Client: The target is a DUF5753 domain-containing protein from Streptomyces, possibly a single domain of it: MYSEWQHRDTGLKPLQQSFVPLFDRTRVFRSYGAGIVPGLLQTRAYAAALLRSIRDFAGGPDDVAEAAEARVARSRGVLYEGEHRFSLVVEEAALRQGVGDAATMAEQLRHLSSVMELPHVKLGVIPFGTGRRFRMMETFTAFDDAAVLVELLTGRVDLTDERTTGQYLAAFTELEDLAVRGEAARTLIGDVSATFTA

The starting nanobody, numbered sequentially along the chain, is: QVQLVETGGGLVQAGGSLRLSCATSGFDIRFNTLGWYRQAPGKERELVASIIGKVYTKYADSVKGRFTISRDNAKNTISLEMNSLKPDDTAVYYCNIIDKVFRDTENWGQGTQVTVSS

The two are predicted to dock like this:
Amino acid sequence: MYSEWQHRDTGLKPLQQSFVPLFDRTRVFRSYGAGIVPGLLQTRAYAAALLRSIRDFAGGPDDVAEAAEARVARSRGVLYEGEHRFSLVVEEAALRQGVGDAATMAEQLRHLSSVMELPHVKLGVIPFGTGRRFRMMETFTAFDDAAVLVELLTGRVDLTDERTTGQYLAAFTELEDLAVRGEAARTLIGDVSATFTA
Amino acid sequence: QVQLVETGGGLVQAGGSLRLSCATSGFDIRFNTLGWYRQAPGKERELVASIIGKVYTKYADSVKGRFTISRDNAKNTISLEMNSLKPDDTAVYYCNIIDKVFRDTENWGQGTQVTVSS
Repeated sequence: MYSEWQHRDTGLKPLQQSFVPLFDRTRVFRSYGAGIVPGLLQTRAYAAALLRSIRDFAGGPDDVAEAAEARVARSRGVLYEGEHRFSLVVEEAALRQGVGDAATMAEQLRHLSSVMELPHVKLGVIPFGTGRRFRMMETFTAFDDAAVLVELLTGRVDLTDERTTGQYLAAFTELEDLAVRGEAARTLIGDVSATFTA
Repeated sequence: QVQLVETGGGLVQAGGSLRLSCATSGFDIRFNTLGWYRQAPGKERELVASIIGKVYTKYADSVKGRFTISRDNAKNTISLEMNSLKPDDTAVYYCNIIDKVFRDTENWGQGTQVTVSS
């Protein structure tokens, strides 16, 4: 089911809050960031920069600061509490794309380095130049084996059909196999971070 | 502690059917890649069937249309229905779980023998 990001008088904050029940009941999150850091790991400043671009493009109420706070609170509520587990894969390109200013990017990358040390978080990075059998073009998050949210310019696609959700889970398995983790991922994130802290 | 135990193997005549079951403990199989492999004497272990999510399945060409992999999340079991069995299906069958979420491990059962007589 396709849903637009924007409704007439509805801002971005109520949208962020609407996902709280789904997040709370999800045990395993799998998220792939093709060109952006997955929302689950975004800092407040990074999220605000992205939400600002959506609001500036599509219009609507300017509640970007409140929406960024809601996204971060929602993510923290599952990242540090409860029995949730996370497998996240991000393209190296997403780490190098400037979102906000250099300070925003440096803070975002430090946050990734911190959260990847949590025992219930597995973070993988797909390096530039990695050979692959198929090309994944969309950012998505799988919630257990029950739902997948695919992010588009104008909105999101909510997938609950078993065949289609299975395809995205299989694609995520391929993406996991391409990614480096542990020390290799830490080194790569650190190298990218240095380009922003000059 | 994790465990995978296969049952349901045995001797069957060509054209017959068997249903293999894999009891699992220590896994939440909803989040794993689940599979059945087999190994005939003198051959390498080969993939027979795998399942990701609820219904995303893959099968070896040699078993397509005859074998069906399934999962029962409530019972924590993985099953392989084998129909129209051939002597070439004779092998030890192993269930397999790839756990990239919790343990970053690949896990195997001890195997169950399937023998198909001509």

Consultant: All structures and effects here come from computational prediction, not measurement.

Client: What happens with Asn32Ile/Tyr56Ser in the binder?

Consultant: Asn32 in CDR1 has no consistent contact, while Tyr56 in CDR2 lies against the target's helical Gly166, Gln167 and Ala170. This variant is expected to be a much weaker binder, with no reliable binding pose. Serine probably cannot cover that surface as a ring does, though either mutation could be responsible.

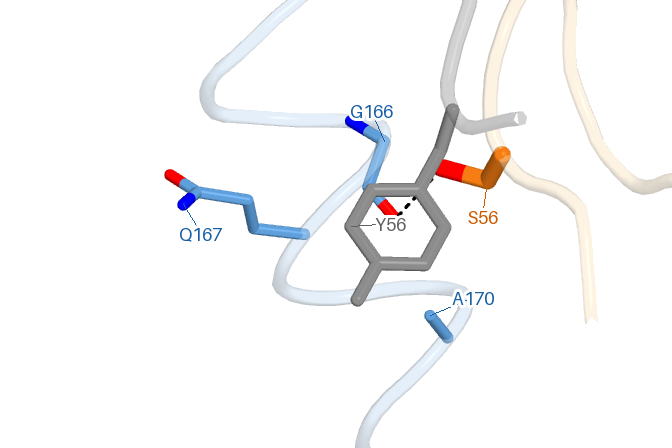
Tyr56Ser beside target Gly166, Gln167 and Ala170, with the old side chain gray, the new one orange and target residues blue. The close-ups each come from a single predicted structure, whose polar contacts are dashed; the discussion ignores those that don't recur across predictions.

Client: What about Tyr56Lys/Phe102Tyr?

Consultant: Tyr56 covers that same helix, and Phe102 in CDR3 rests on target Arg27 and Arg85. The pair is expected to hurt, and the model cannot place the binder with confidence. A flexible, charged lysine may be a poor substitute for a flat ring, but this variant cannot separate the two mutations.

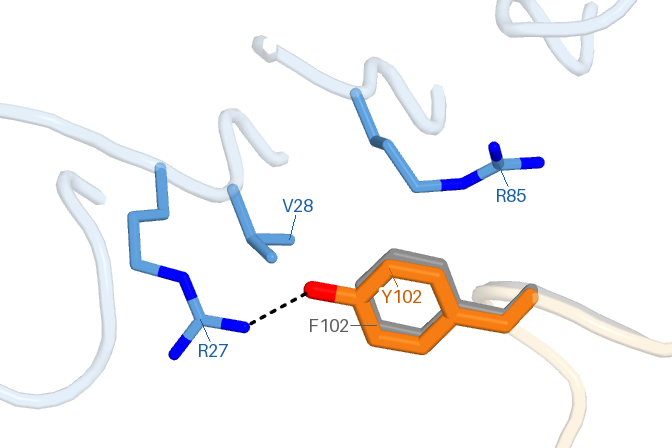
Phe102Tyr with target Arg27, Val28 and Arg85.

Client: And Asp28Glu?

Consultant: Asp28 in CDR1 forms a salt bridge with Arg27 in a target loop. The variant is expected to be a stronger binder and becomes the best design so far. Glu28 keeps the bridge, and the binder's Arg30 gains bridges to target Asp144 and Asp145. The longer acid may let CDR1 settle more favorably.

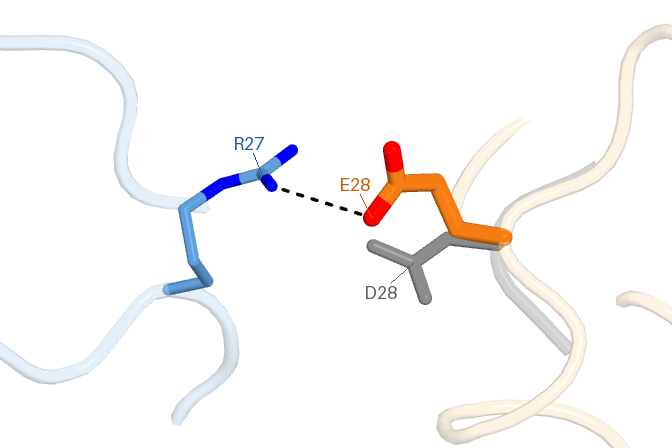
Asp28Glu beside target Arg27.

Client: Building on Glu28, what does Lys100Asn/Val101Trp do?

Consultant: Both are in CDR3. Lys100 pairs with target Asp177 and has a backbone hydrogen bond to target Lys122. Val101 touches Val28 and Arg85 on the target's strands, with a backbone hydrogen bond to Arg85. Together the mutations are expected to hurt badly, and no dependable pose emerges. Lost charge, crowding by tryptophan, or both could explain it.

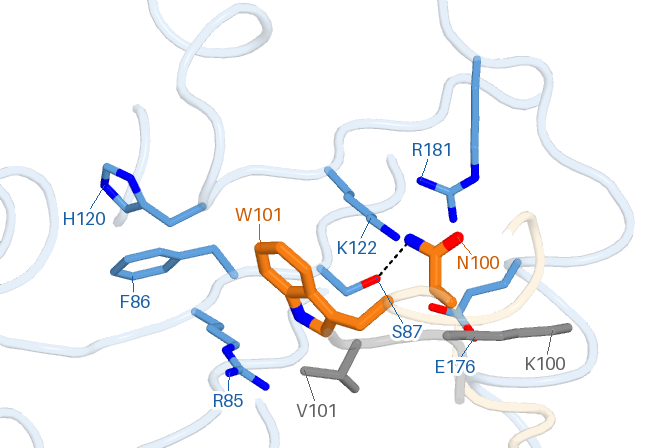
Lys100Asn/Val101Trp amid target Arg85, Ser87, Lys122, Glu176 and Arg181.

Client: How does Phe102Tyr fare alone?

Consultant: In the best design so far, Phe102 contacts target Val28 and Arg85. Predicted binding is essentially unchanged, so phenylalanine stays. Tyrosine still lies on Arg85 and hydrogen-bonds to target Arg27, while the binder's Arg30 leans on target Asp145. Either ring seems acceptable, which points to Tyr56Lys as the earlier problem, although that variant still had Asp28.

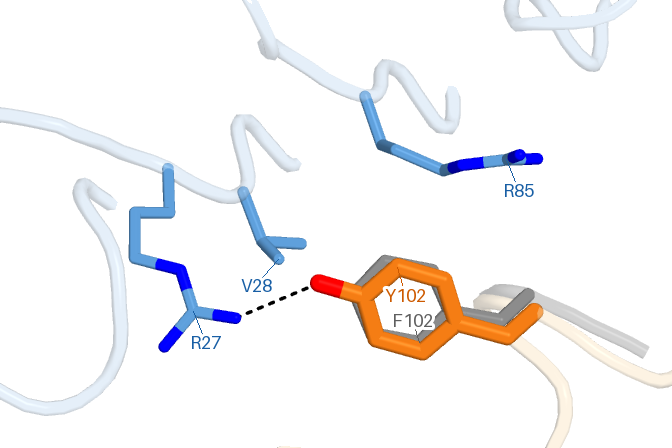
Phe102Tyr next to target Arg27, Val28 and Arg85.

Client: What about Tyr56Asn/Asp104Gly?

Consultant: Tyr56 sits on target Gly166, Gln167 and Ala170, and Asp104 in CDR3 makes a salt bridge with target Lys122. A much weaker binder is expected, with its placement uncertain. Both the ring and the acid are removed, and either loss might be enough.

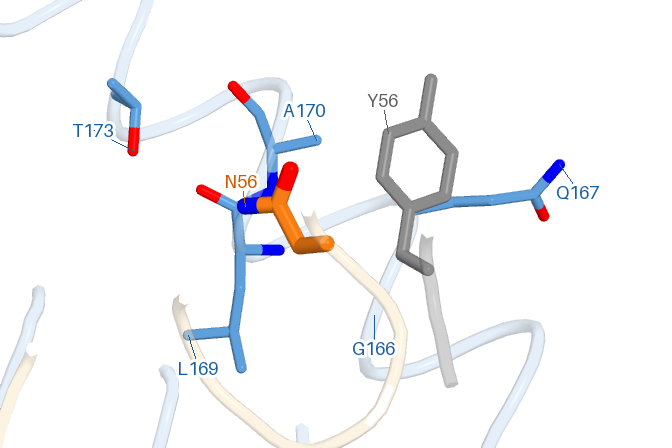
Tyr56Asn near target Gly166, Gln167, Leu169, Ala170 and Thr173.

Client: And Asp104Phe by itself?

Consultant: This replaces only the partner of target Lys122. It is expected to hurt greatly, leaving no trustworthy pose. Phenylalanine cannot form a salt bridge, so the acid probably matters in this design, though the added bulk could also disturb CDR3.

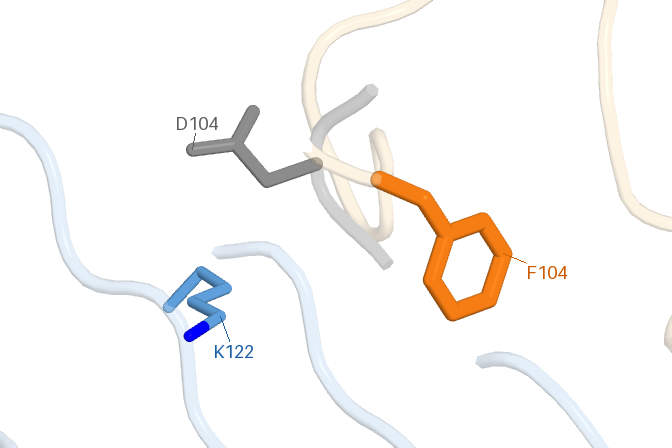
Asp104Phe beside target Lys122.

Client: What does Tyr56Thr/Asp104Trp give?

Consultant: Again the starting points are the ring on the target helix and the acid paired with target Lys122. This variant is expected to be a far weaker binder, and the model settles on no clear arrangement. That fits the earlier losses at both positions without showing how much each contributes.

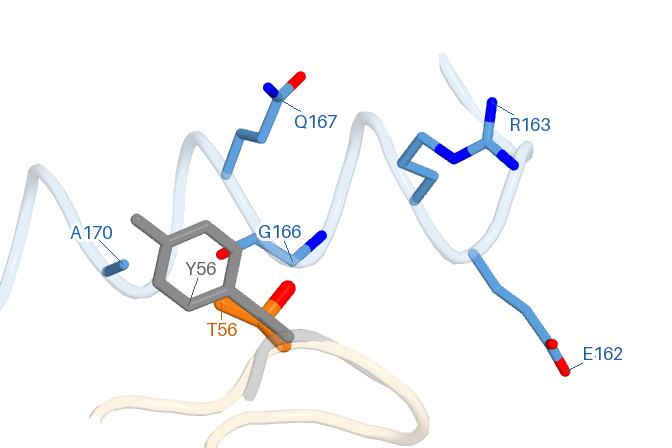
Tyr56Thr with target Glu162, Arg163, Gly166, Gln167 and Ala170.

Client: What about Ile52Trp?

Consultant: Ile52 in CDR2 touches Leu169 and Ala170 on the target helix. The mutation is expected to help a great deal, and this is now the best design so far. Tryptophan keeps both contacts, extends over target Gly166 and hydrogen-bonds to target Thr173, while Tyr56 also reaches target Arg163.

Glycine and alanine leave the helix surface open, so a broad ring with a hydrogen-bond donor plausibly fits well. That apparently outweighs losing three contacts: binder Arg30 to target Asp144, Lys54 to target Asp145, and the backbone bond from Val101 to target Arg85.

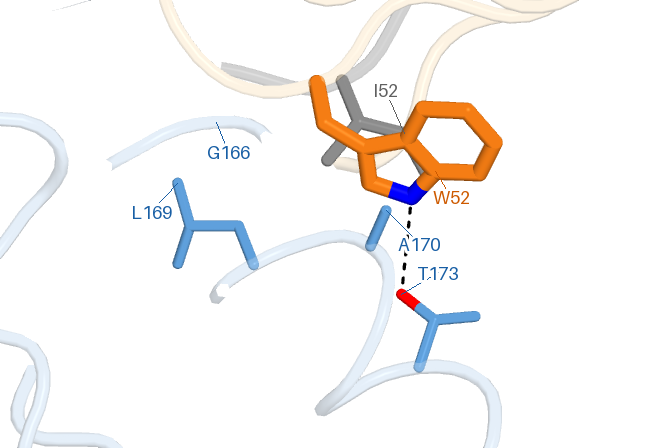
Ile52Trp against target Gly166, Leu169, Ala170 and Thr173.

Client: With Trp52 in place, what does Lys54Gly do?

Consultant: Lys54 in CDR2 lies along target Glu162 and forms a salt bridge with it. Glycine there is expected to hurt severely. It hardly reaches Glu162, and the binder shifts. Tyr56, Lys100 and Val101 lose their contacts with target Arg163, Glu176 and Val28, respectively. The binder's Lys58 and Asp99 find bridges to target Glu174 and Arg30, but Lys58 also approaches the like-charged target Arg133. Lys54 seems to help fix the binder's orientation.

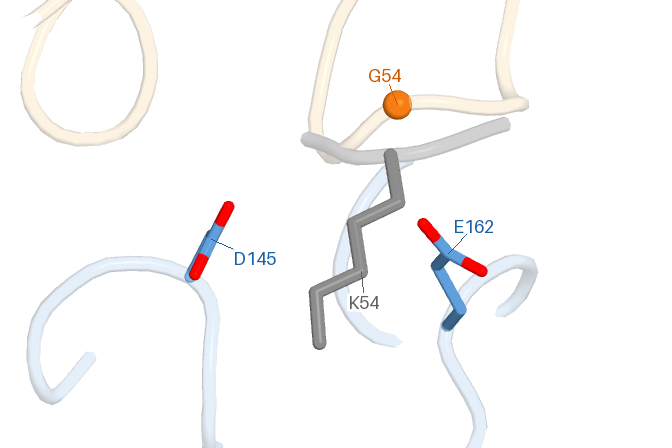
Lys54Gly near target Asp145 and Glu162.

Client: And Glu28Ser/Tyr56Pro?

Consultant: Glu28 pairs with target Arg27, and Tyr56 now spans target Arg163, Gly166, Gln167 and Ala170. The result is expected to be a much weaker binder, without a credible pose. A charge pair and a ring both disappear, and proline may also distort CDR2, so the cause is unresolved.

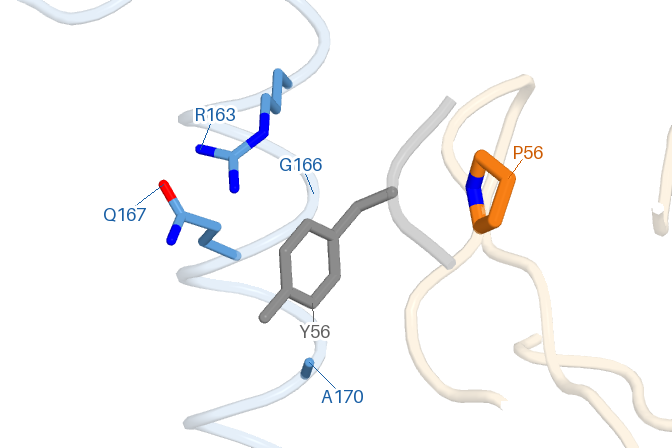
Tyr56Pro overlaid on the earlier design's pose, with target Arg163, Gly166, Gln167 and Ala170.

Client: How about Lys54His?

Consultant: Lys54 supplies the bridge to target Glu162. Histidine is expected to hurt substantially, and the binder's position becomes uncertain. It is shorter than lysine and mostly uncharged at neutral pH. Together with the glycine result, this suggests the site needs both reach and positive charge.

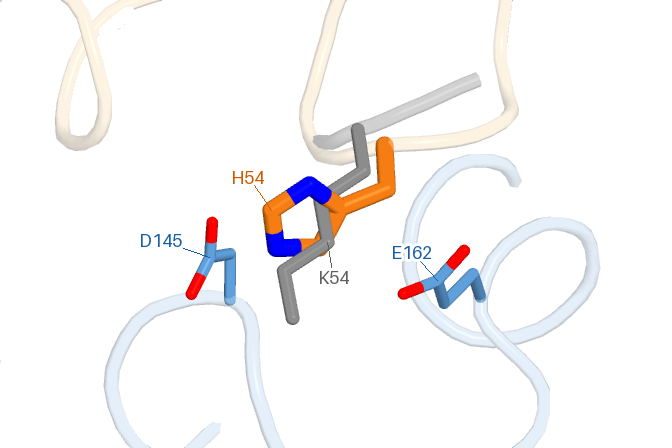
Lys54His overlaid on the earlier design's pose, with target Asp145 and Glu162.

Client: What happens with Val55Gly/Lys100Leu?

Consultant: Val55 in CDR2 touches target Glu162 and Arg163, and Lys100 now rests against target Glu176. This variant is expected to be a far weaker binder, with no convincing docked structure. Glycine gives up packing, and leucine puts a hydrophobic group near target acids. Either could be costly.

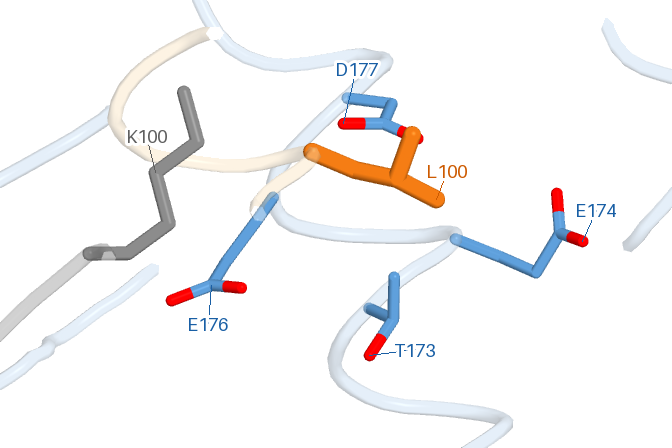
Lys100Leu overlaid on the earlier design's pose, with target Thr173, Glu174, Glu176 and Asp177.

Client: And Glu28Tyr?

Consultant: Glu28 holds the salt bridge to target Arg27. The swap is expected to hurt badly, and no reliable pose remains. Aromatic rings can stack on arginine, but this position appears to prefer a negative charge, which both aspartate and glutamate supply.

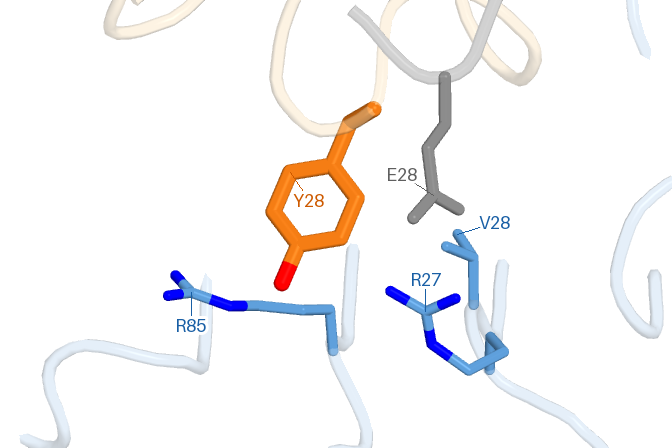
Glu28Tyr overlaid on the earlier design's pose, with target Arg27, Val28 and Arg85.

Client: What about Asn32Leu/Ile98Arg?

Consultant: Neither Asn32 in CDR1 nor Ile98 in CDR3 touches the target consistently. The pair is expected to help, making this the best design so far. Arg98 lies on target Thr173 and forms salt bridges with target Glu176 and Asp177, while Leu32 only grazes the target's Arg30. Lys54 switches its bridge from target Glu162 to Asp145, and Phe102 loses contact with target Val28. A long, positive side chain reaching two acids is an appealing explanation, but neither mutation appears alone, so the credit stays with the pair.

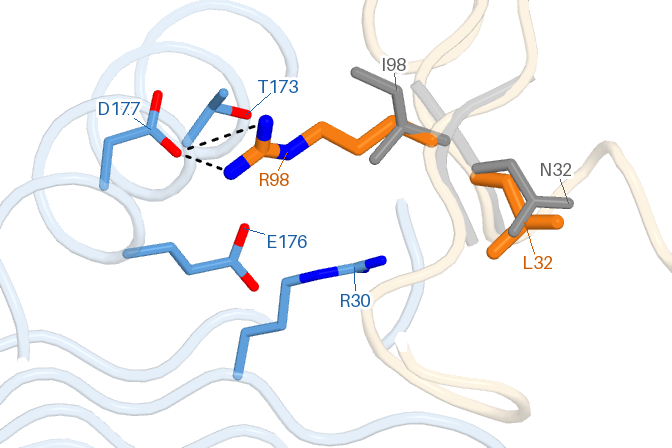
Asn32Leu/Ile98Arg with target Arg30, Thr173, Glu176 and Asp177.

Client: Keeping both, what does Gly53Gln do?

Consultant: Gly53 in CDR2 only brushes target Asp145 and Leu169. With glutamine, a much weaker binder is expected, and its pose is unresolved. Such light contacts do not explain the loss. There may be no room for a side chain, or the loop may need a backbone shape that glycine permits.

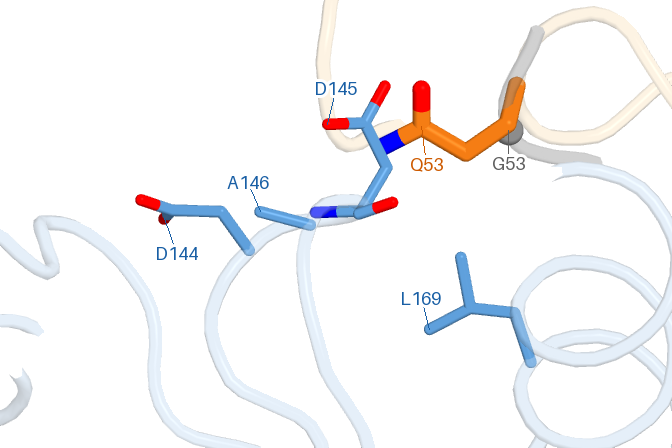
Gly53Gln overlaid on the earlier design's pose, with target Asp144, Asp145, Ala146 and Leu169.

Client: And Tyr56Gln?

Consultant: Tyr56 covers target Arg163, Gly166, Gln167 and Ala170. This mutation is expected to hurt greatly. Glutamine retains only Gly166 and Gln167, Trp52 comes off target Gly166, and Arg98 loses its bridge to target Glu176. Here position 56 changes alone, and the result suggests that the ring both covers the helix and steadies other contacts. That fits every earlier replacement of it.

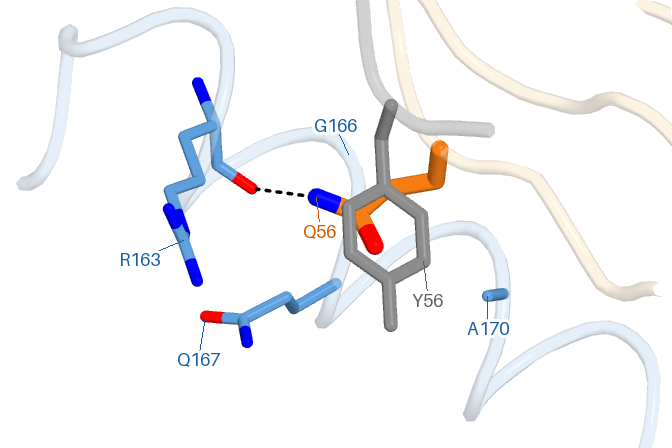
Tyr56Gln beside target Arg163, Gly166, Gln167 and Ala170.

Client: Which design is best overall?

Consultant: The one carrying Asp28Glu/Asn32Leu/Ile52Trp/Ile98Arg. It is expected to be a much stronger binder than the starting nanobody, and its interface is predicted with confidence.

Its sequence is: QVQLVETGGGLVQAGGSLRLSCATSGFEIRFLTLGWYRQAPGKERELVASIWGKVYTKYADSVKGRFTISRDNAKNTISLEMNSLKPDDTAVYYCNIRDKVFRDTENWGQGTQVTVSS

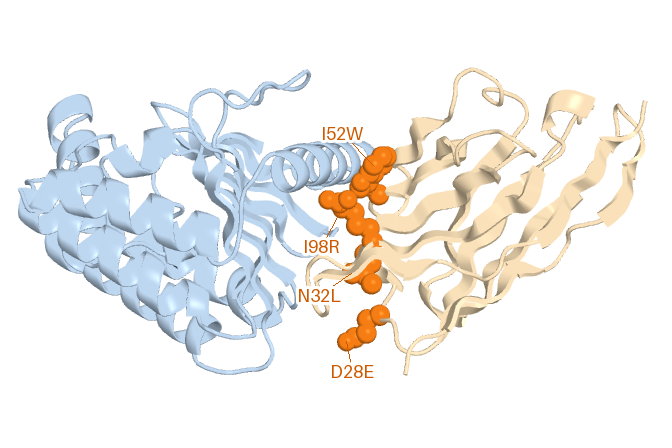
The whole final complex, with the target pale blue, the binder pale orange and the side chains that differ from the start as orange spheres.

Client: So what does this target want from a binder?

Consultant: The predictions favor broad aromatic side chains, Trp52 and Tyr56, over the target helix around Gly166 and Ala170, with Val55 alongside and glycine kept at 53. They favor matched charges around that patch: Glu28 for target Arg27, Lys54 by target Asp145 and Glu162, and Arg98, introduced with Leu32, for target Glu176 and Asp177.

On the target's strands, Val101 covers Val28 and Arg85, and binder position 102 appears to accept phenylalanine or tyrosine against Arg85. Phe31 in CDR1, never varied, contacts target Arg27, Val28 and Asp144 and hydrogen-bonds to target Arg30 through the backbone. Lys100 and Asp104 look worth keeping, although Lys100 changes only in pairs and the bridge from Asp104 is not among the final contacts.

The predictions argue against replacing the ring at 56 with a smaller or flexible side chain, putting a larger residue such as glutamine at 53, or removing the charge at 28, 54 or 104.